Mutating a minibinder against a bdelloid glycosyl hydrolase family 36 protein

The target is a glycosyl hydrolase family 36 C-terminal domain-containing protein from Bdelloidea.

Target sequence: MMGKLGYDIVVSKLDEHELSFSQESLRIYNRIKHIIWYGDLFRLVSPYRSGSDIASLMYVNENQSQAIWFTYLINNRYRAGSNRPILLKGLDPTKTYKIQEINIYPDTNNSTIINENNISGDYLLTCGFNPMVDDKRKSVVIELTEQSS

Starting binder sequence: SREMVLVMLGRYIYVLIRQYLAKYPNPNKKRYLKIANELAAELEENKDDEEKVEKIARQLDSLFEKILQ

The predicted pose of the binder on its target:
């Protein structure tokens, strides 16, 4: 059974006063839709592995300057969560990335806590990154953007 | 899966449509909201079907682009 209240909460419960349009939300939408529609899909963690109810995947654009990385808890019957880095895929090991959690869920009172600069693609590919998914952070979305030096 | 990402995208577009139409006057607001609400309901009813979810998310995207014109 899919997680009932984690990922699936719930545009129908939002009050119009809690939902204010912003140009930043439109910019986020335009960035992520292009990467999801036209980017390359990489599956990072299978939801069917024993001992883990985590699914993780990412999309990387063609020139590897941007990526969107999704991690979810699915059917959490154990003390599931990310206590270890997840190895990323599809990035350019020679590039430097900013890693920033984005809030794209309608229940947007959640604080975004991940914001890191100057992380090399090689580090992300070989050491990974911990998206800090747990029972209170069941769906984490992270944008990776190339940083110029 | 990919259907979970596409459901997320569809929900995000739906919220943006509601937010935009609440903020900016539009003579077709009633019609656009009716279409968006119907697409959002279909999205939730079919959230385990990747093909249907992708079609609905693209329909929401097209609707929002029309509203933004």
């Amino acid at each position: 059974m899919m997680g009932k209240l984690g990922y699936d909460i719930v545009v129908s419960k939002l009050d119009e006063h809690e939902l204010s349009f912003s140009q930043e939300s439109l910019r986020i939408y335009n960035r992520i839709k292009h990467i999801i529609w036209y980017g390359d899909l990489f599956r990072l963690v299978s939801p069917y592995r024993s001992g883990s109810d985590i699914a993780s995947l990412m999309y990387v654009n063609e020139n590897q300057s941007q990526a969107i990385w999704f991690t979810y808890l699915i059917n959490n019957r154990y003390r599931a969560g990310s206590n270890r880095p997840i190895l990323l895929k599809g990035l350019d090991p020679t590039k430097t990335y900013k890693i920033q959690e984005i809030n794209i869920y309608p229940d947007t009172n959640n604080s975004t806590i991940i914001n890191e600069n100057n992380i090399s693609g090689d580090y992300l590919l070989t050491c990974g990154f911990n998206p800090m998914v747990d029972d209170k952070r069941k769906s984490v979305v992270i944008e990776l953007t190339e940083q110029s030096s | 899966s990919r259907e979970m990402v596409l459901v997320m995208l569809g929900r995000y577009i739906y919220v943006l449509i509601r937010q935009y139409l609440a903020k900016y006057p539009n003579p077709n607001k009633k019609r656009y909201l009716k279409i968006a609400n119907e697409l959002a309901a279909e999205l939730e009813e079919n959230k385990d079907d990747e093909e249907k979810v992708e079609k609905i998310a693209r329909q929401l995207d097209s609707l929002f682009e029309k509203i933004l014109q």

All structures and binding effects described here are computed predictions, and none is an experimental measurement.

Q: In trial 1, what do L16->H in the binder's first helix and D61->L in its third helix do?

A: The predicted effect is strongly negative, and the starting design stays. Binder L16 rests against target S25 and Y29, while binder D61 hydrogen-bonds to target Y29 and forms a salt bridge with target K33. The variant cannot be placed reliably on the target. Histidine adds polarity to a packing site, and leucine cannot make aspartate's polar bonds, so either mutation could be responsible.

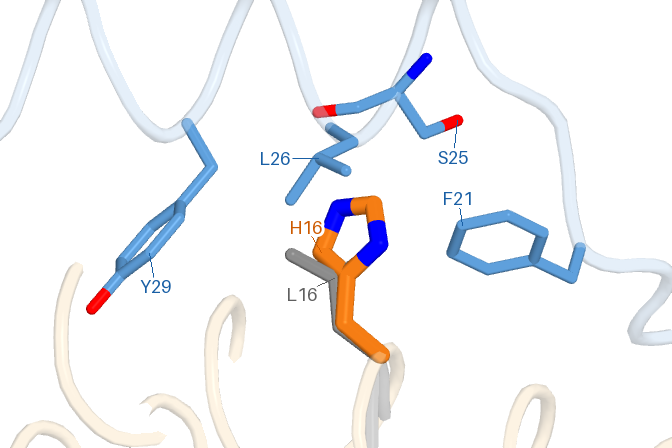
L16->H is overlaid on the earlier pose, with the old side chain gray, the new one orange, and target F21, S25, L26 and Y29 blue. The close-ups each come from a single predicted structure, whose polar contacts are dashed; only those that persist from model to model count as bonds in the text.

Q: What happens in trial 2, with R11->L and L16->S in the binder's first helix?

A: The pair is expected to hurt badly and is dropped. Binder R11 loses its hydrogen bond to the backbone of target Y7, and position 16 leaves target S25 and Y29. The binder sits differently, with L11 against target K13 and L14, and S16 against target L41. The original side chains may help hold the helix in place, though their roles are not separated here.

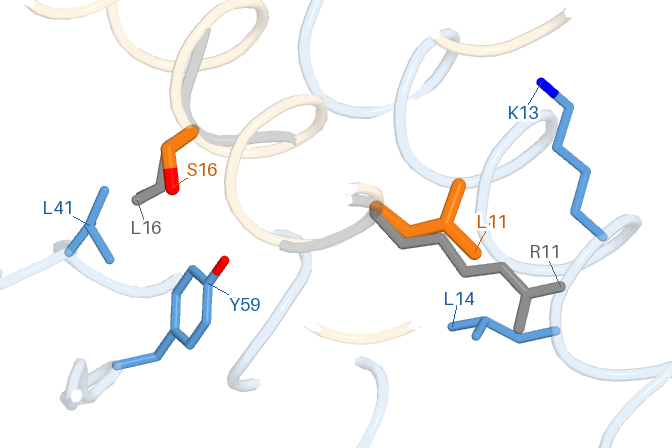
R11->L and L16->S appear with target K13, L14, L41 and Y59, the old binder overlaid on the new pose.

Q: How does Y12->F, in the binder's first helix, fare in trial 3?

A: Its predicted effect is positive, making this the best design so far. Removing the hydroxyl gives up a hydrogen bond to the backbone of target S25, but the ring keeps target I28, Y29 and I104 and adds I32. Binder L68 also comes to rest on target L26. The largely nonpolar surroundings of position 12 probably suit a plain ring better than one carrying a polar group.

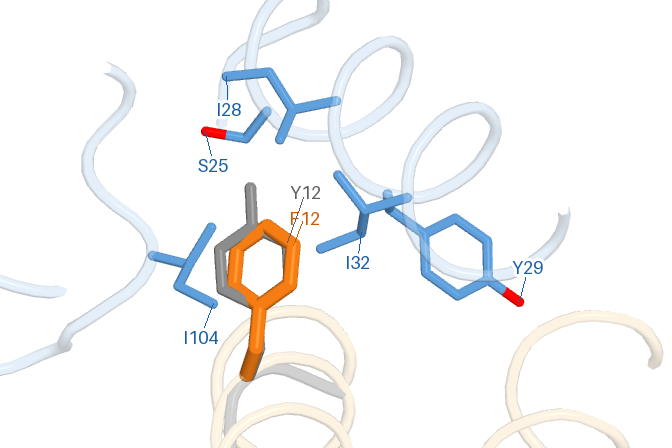
Y12->F is shown among target S25, I28, Y29, I32 and I104.

Q: What does Q59->K do to the binder's third helix in trial 4?

A: The predicted effect is neutral, and the mutation is not kept. Neither side chain makes lasting contact with the target, so the added charge has no evident partner there.

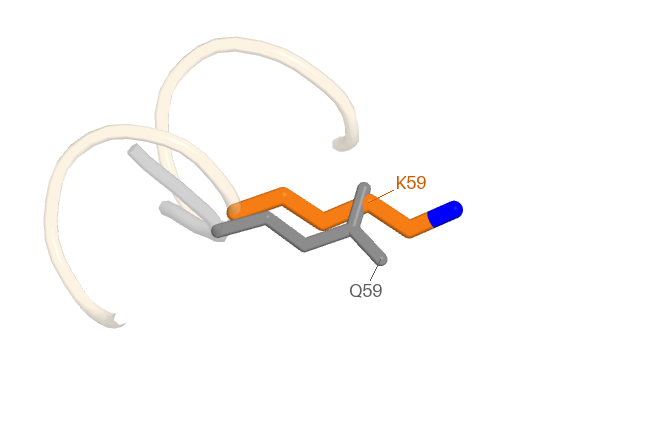
Q59->K is shown in close-up.

Q: In trial 5, what comes of I13->Y in the binder's first helix together with D61->S in its third?

A: These mutations are expected to hurt greatly, and both are discarded. Binder I13 lies against target Y29, and binder D61 bonds with target Y29, K33 and W37. With the mutations, no dependable binding arrangement emerges. Tyrosine may be too bulky, serine may be too short to reach aspartate's partners, or both.

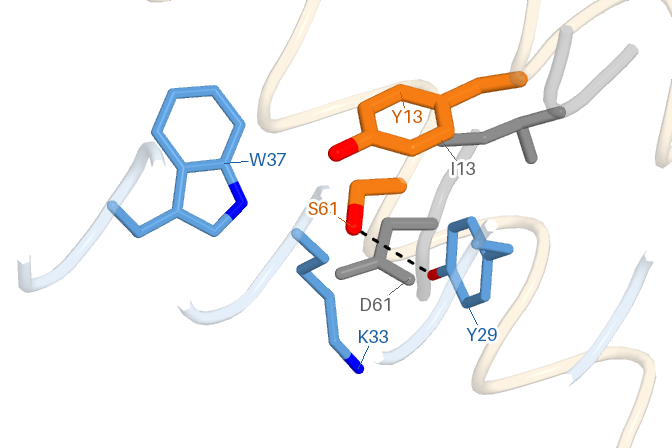
D61->S and I13->Y appear with target Y29, K33 and W37.

Q: What about trial 6, with R2->Y and L68->M near the two ends of the binder chain?

A: The predicted effect is negative, so neither is kept. Binder R2 only grazes target strand residues L41, R43 and Y59, whereas tyrosine settles against target R43 and L57. Methionine keeps leucine's contact with target L26. Elsewhere, binder D61 loses its hydrogen bond to target W37, which may outweigh the new packing, but the cost cannot be assigned to either mutation.

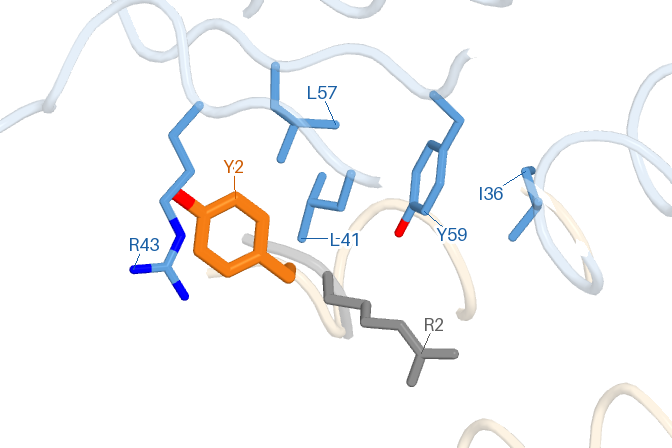
R2->Y is drawn with target I36, L41, R43, L57 and Y59.

Q: How does K47->E, in a binder loop, fare in trial 7?

A: It is expected to make little difference and is left out. Neither residue touches the target consistently, which probably explains why even a charge reversal is tolerated.

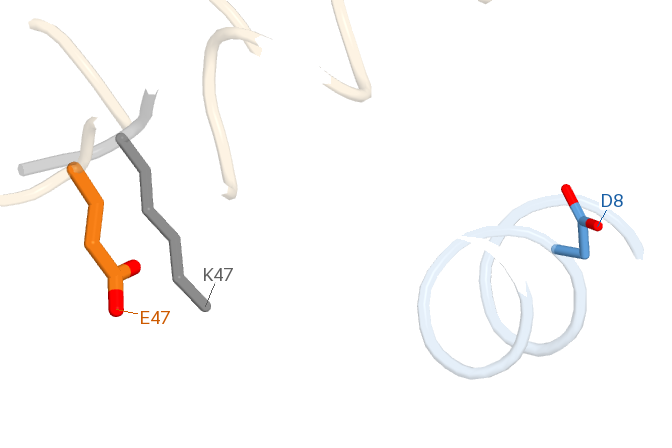
K47->E is shown with target D8.

Q: In trial 8, what does V5->A do in the binder's first helix?

A: It is expected to hurt, and valine stays. Valine fits against target I36, L57, Y59 and F70, while alanine reaches only Y59 and F70. Binder V15 gains contact with target L14, but hydrogen bonds from the binder's S1 backbone to target Y72 and from binder D61 to target W37 disappear. Alanine seems too small to fill this hydrophobic patch.

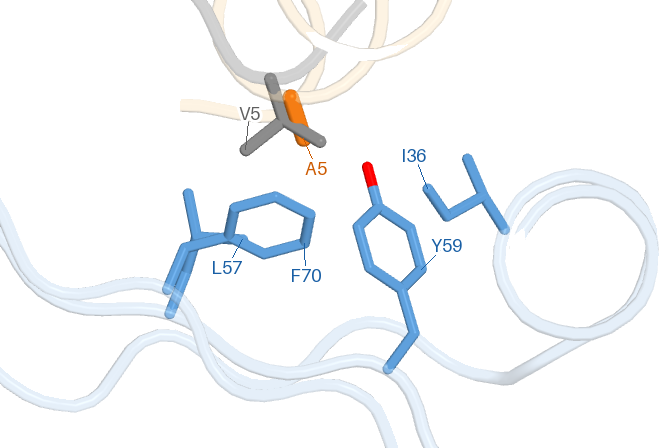
V5->A appears among target I36, L57, Y59 and F70.

Q: What happens in trial 9, with S1->W at the binder's tip and L9->G in its first helix?

A: The predicted effect is strongly negative, and the pair is rejected. Beforehand, the backbone of binder S1 bonds to target Y72, and binder L9 nestles against target I32, K33, I36 and W37. Afterward, the binder's placement is uncertain. Glycine removes that packing side chain and tends to loosen helices, although the bulky tryptophan could also contribute.

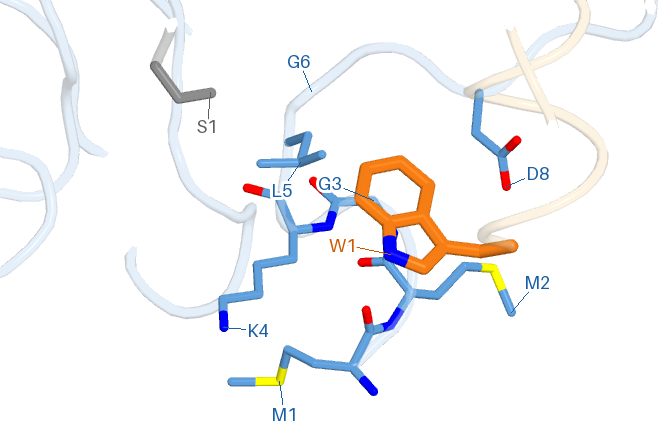
S1->W is overlaid on the earlier pose beside target M1 through G6 and D8.

Q: What do F12->L in the binder's first helix and A57->Y in its third do in trial 10?

A: Together they are expected to hurt, so neither carries forward. Leucine keeps target Y29 and I104 but misses I28 and I32. The new tyrosine retains contact with target W37 and hydrogen-bonds to target Y29. The binder shifts, and although its K23 gains a bond to the backbone of target F21, its L6 and L9 lose target W37, and L9 also loses target I32. The added hydrogen bonds apparently do not repay the lost packing.

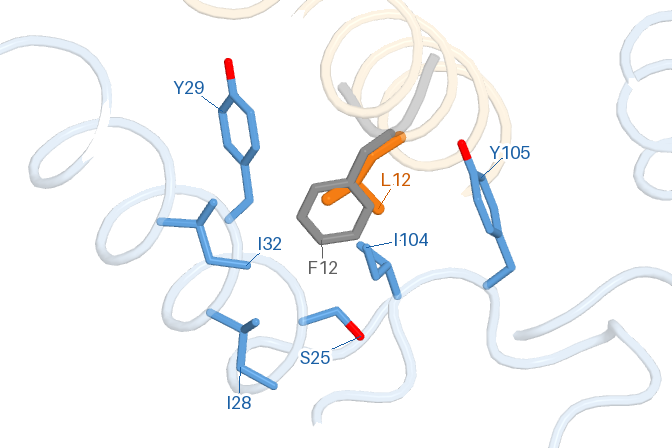
F12->L is drawn with target S25, I28, Y29, I32, I104 and Y105.

Q: In trial 11, what comes of L9->F in the binder's first helix?

A: This mutation is expected to help, and it joins F12 in the best design so far. Phenylalanine keeps target I32, K33, I36 and W37 and also reaches target Y29. Binder F12 loses target I32, and binder D61 gives up its salt bridge with target K33 while gaining packing against target W37. The larger ring plausibly fills this helical surface well enough to offset those losses.

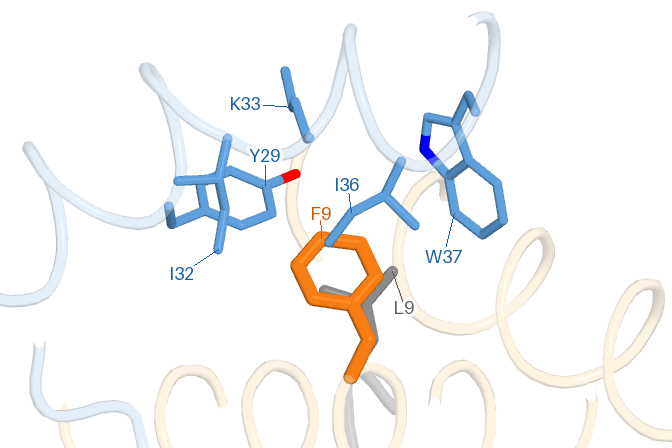
L9->F is shown with target Y29, I32, K33, I36 and W37.

Q: How does Q59->K fare in trial 12, now that the binder carries F9?

A: The predicted effect is again neutral, and glutamine stays. Position 59 still has no steady partner on the target. Binder L16 picks up contact with target F21, without an evident benefit.

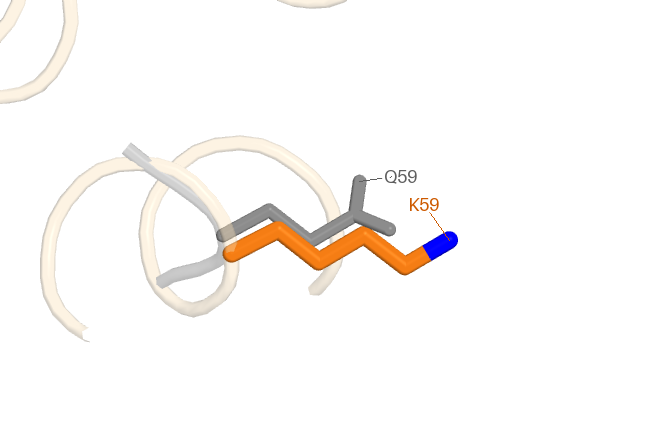
Q59->K is seen in close-up.

Q: What about trial 13, with V15->I in the binder's first helix and D61->N in its third?

A: The predicted effect is positive, and both enter the best design so far. Isoleucine extends valine's contact with target loop residue P106 to D107. Asparagine preserves the hydrogen bonds to target Y29 and W37, so these do not require a charge. Binder M8 gains target F70, and binder E65 now touches and hydrogen-bonds to target Y29. Fuller loop packing and a neutral polar group may both contribute, but neither is tested alone.

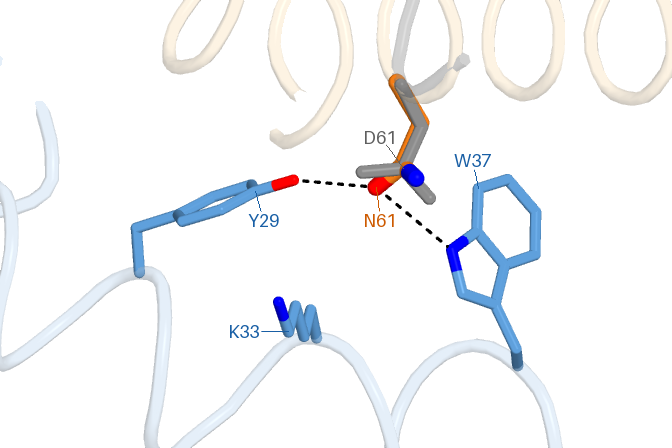
D61->N appears with target Y29, K33 and W37.

Q: In trial 14, what does F64->Y do in the binder's third helix?

A: It is expected to hurt severely and is dropped. Both rings lie against target L26 and Y29, and the only lost contact is between binder A57 and target W37. The contacts do not explain so large an effect, though the hydroxyl may be hard to accommodate without a bonding partner.

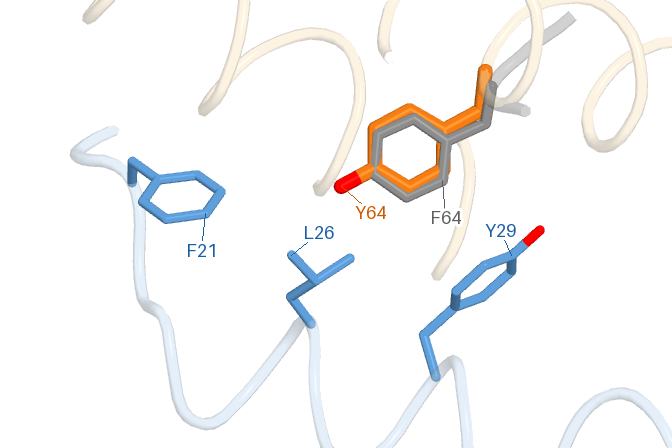
F64->Y is drawn with target F21, L26 and Y29.

Q: What happens in trial 15, with E54->I in the binder's third helix?

A: The predicted effect is negative, so glutamate remains. Either side chain merely brushes target W37, and the contacts offer no explanation.

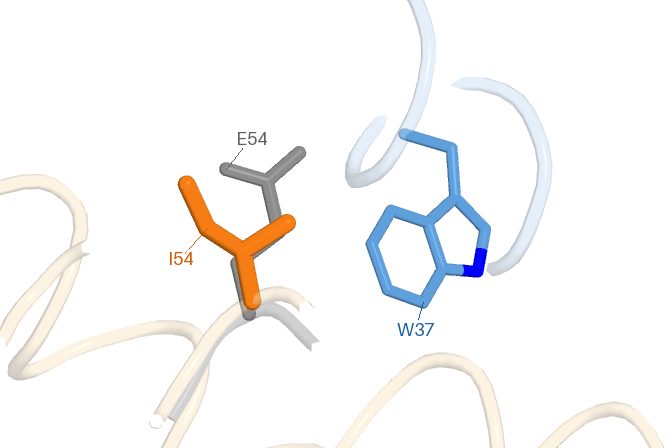
E54->I is shown with target W37.

Q: How does S1->E, at the binder's tip, fare in trial 16?

A: No real change is predicted, and serine stays. Glutamate retains the backbone bond to target Y72 and adds a salt bridge with target R43, a hydrogen bond to target S46 and contact with target P47. Such bonds at a chain end may only repay the cost of shedding water and losing flexibility.

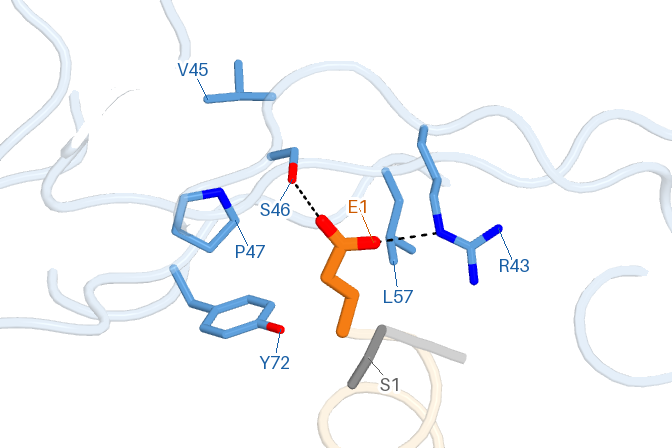
S1->E appears with target R43, V45, S46, P47, L57 and Y72.

Q: In trial 17, what comes of E65->F in the binder's third helix?

A: A strongly negative effect is predicted, and the mutation is discarded. Binder E65 leans on target Y29, hydrogen-bonds to it and forms a salt bridge with target K33. Phenylalanine can make neither polar bond, which may be why the variant has no reliable position on the target.

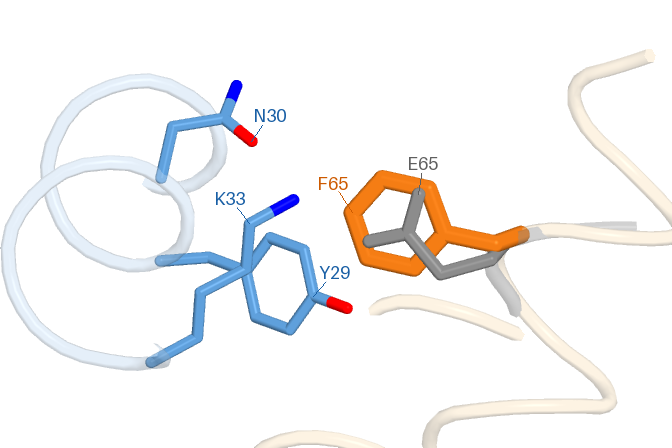
E65->F is overlaid on the earlier pose beside target Y29, N30 and K33.

Q: What do Y20->E in the binder's first helix and L68->Q in its third do in trial 18?

A: They are expected to hurt greatly, and neither is kept. Position 20 loses its hold on target F21, and glutamine only skims target L26, where leucine sits snugly. Binder Y24 also leaves target F21, and binder L6 and A57 leave target W37, although binder S1 gains a hydrogen bond to target Y72. Polar side chains probably cover these hydrophobic spots poorly, but each mutation's share is unknown.

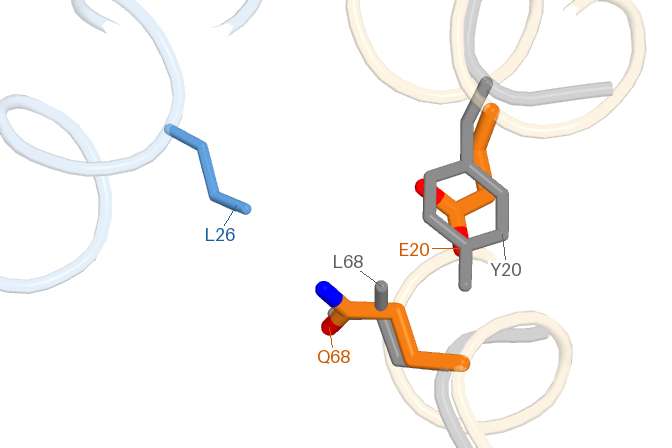
L68->Q and Y20->E appear with target L26, the old binder overlaid on the new pose.

The best design overall comes from trial 13. It carries L9->F, Y12->F, V15->I and D61->N, whose combined predicted effect relative to the start is strongly positive.

Final binder sequence: SREMVLVMFGRFIYILIRQYLAKYPNPNKKRYLKIANELAAELEENKDDEEKVEKIARQLNSLFEKILQ

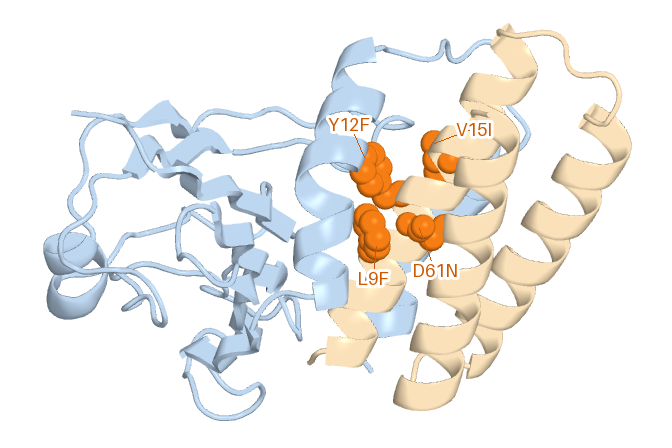
The whole final complex shows the target in pale blue and the binder in pale orange, with side chains that differ from the start as orange spheres.

The predictions favor a binder whose first helix presents a well-filled hydrophobic face. That means valine rather than alanine at position 5, against target L57, Y59 and F70, and phenylalanines at 9 and 12, along the helical stretch from target S25 to W37. Binder I15 on the target's P106 loop, L16 on target Y29, Y20 on target F21 and L68 on target L26 fit the same pattern, though their evidence comes from paired mutations.

On the binder's third helix, the predictions favor phenylalanine at 64, a hydrogen-bonding side chain such as asparagine at 61 for target Y29 and W37, and glutamate at 65 for target Y29 and K33. They argue against ring hydroxyls at 12 and 64, against shrinking the hydrophobic anchors or making them polar, and against nonpolar replacements for binder E54 and E65. Changing the charge at binder positions 1, 47 or 59 brings no predicted gain, even where it adds contacts.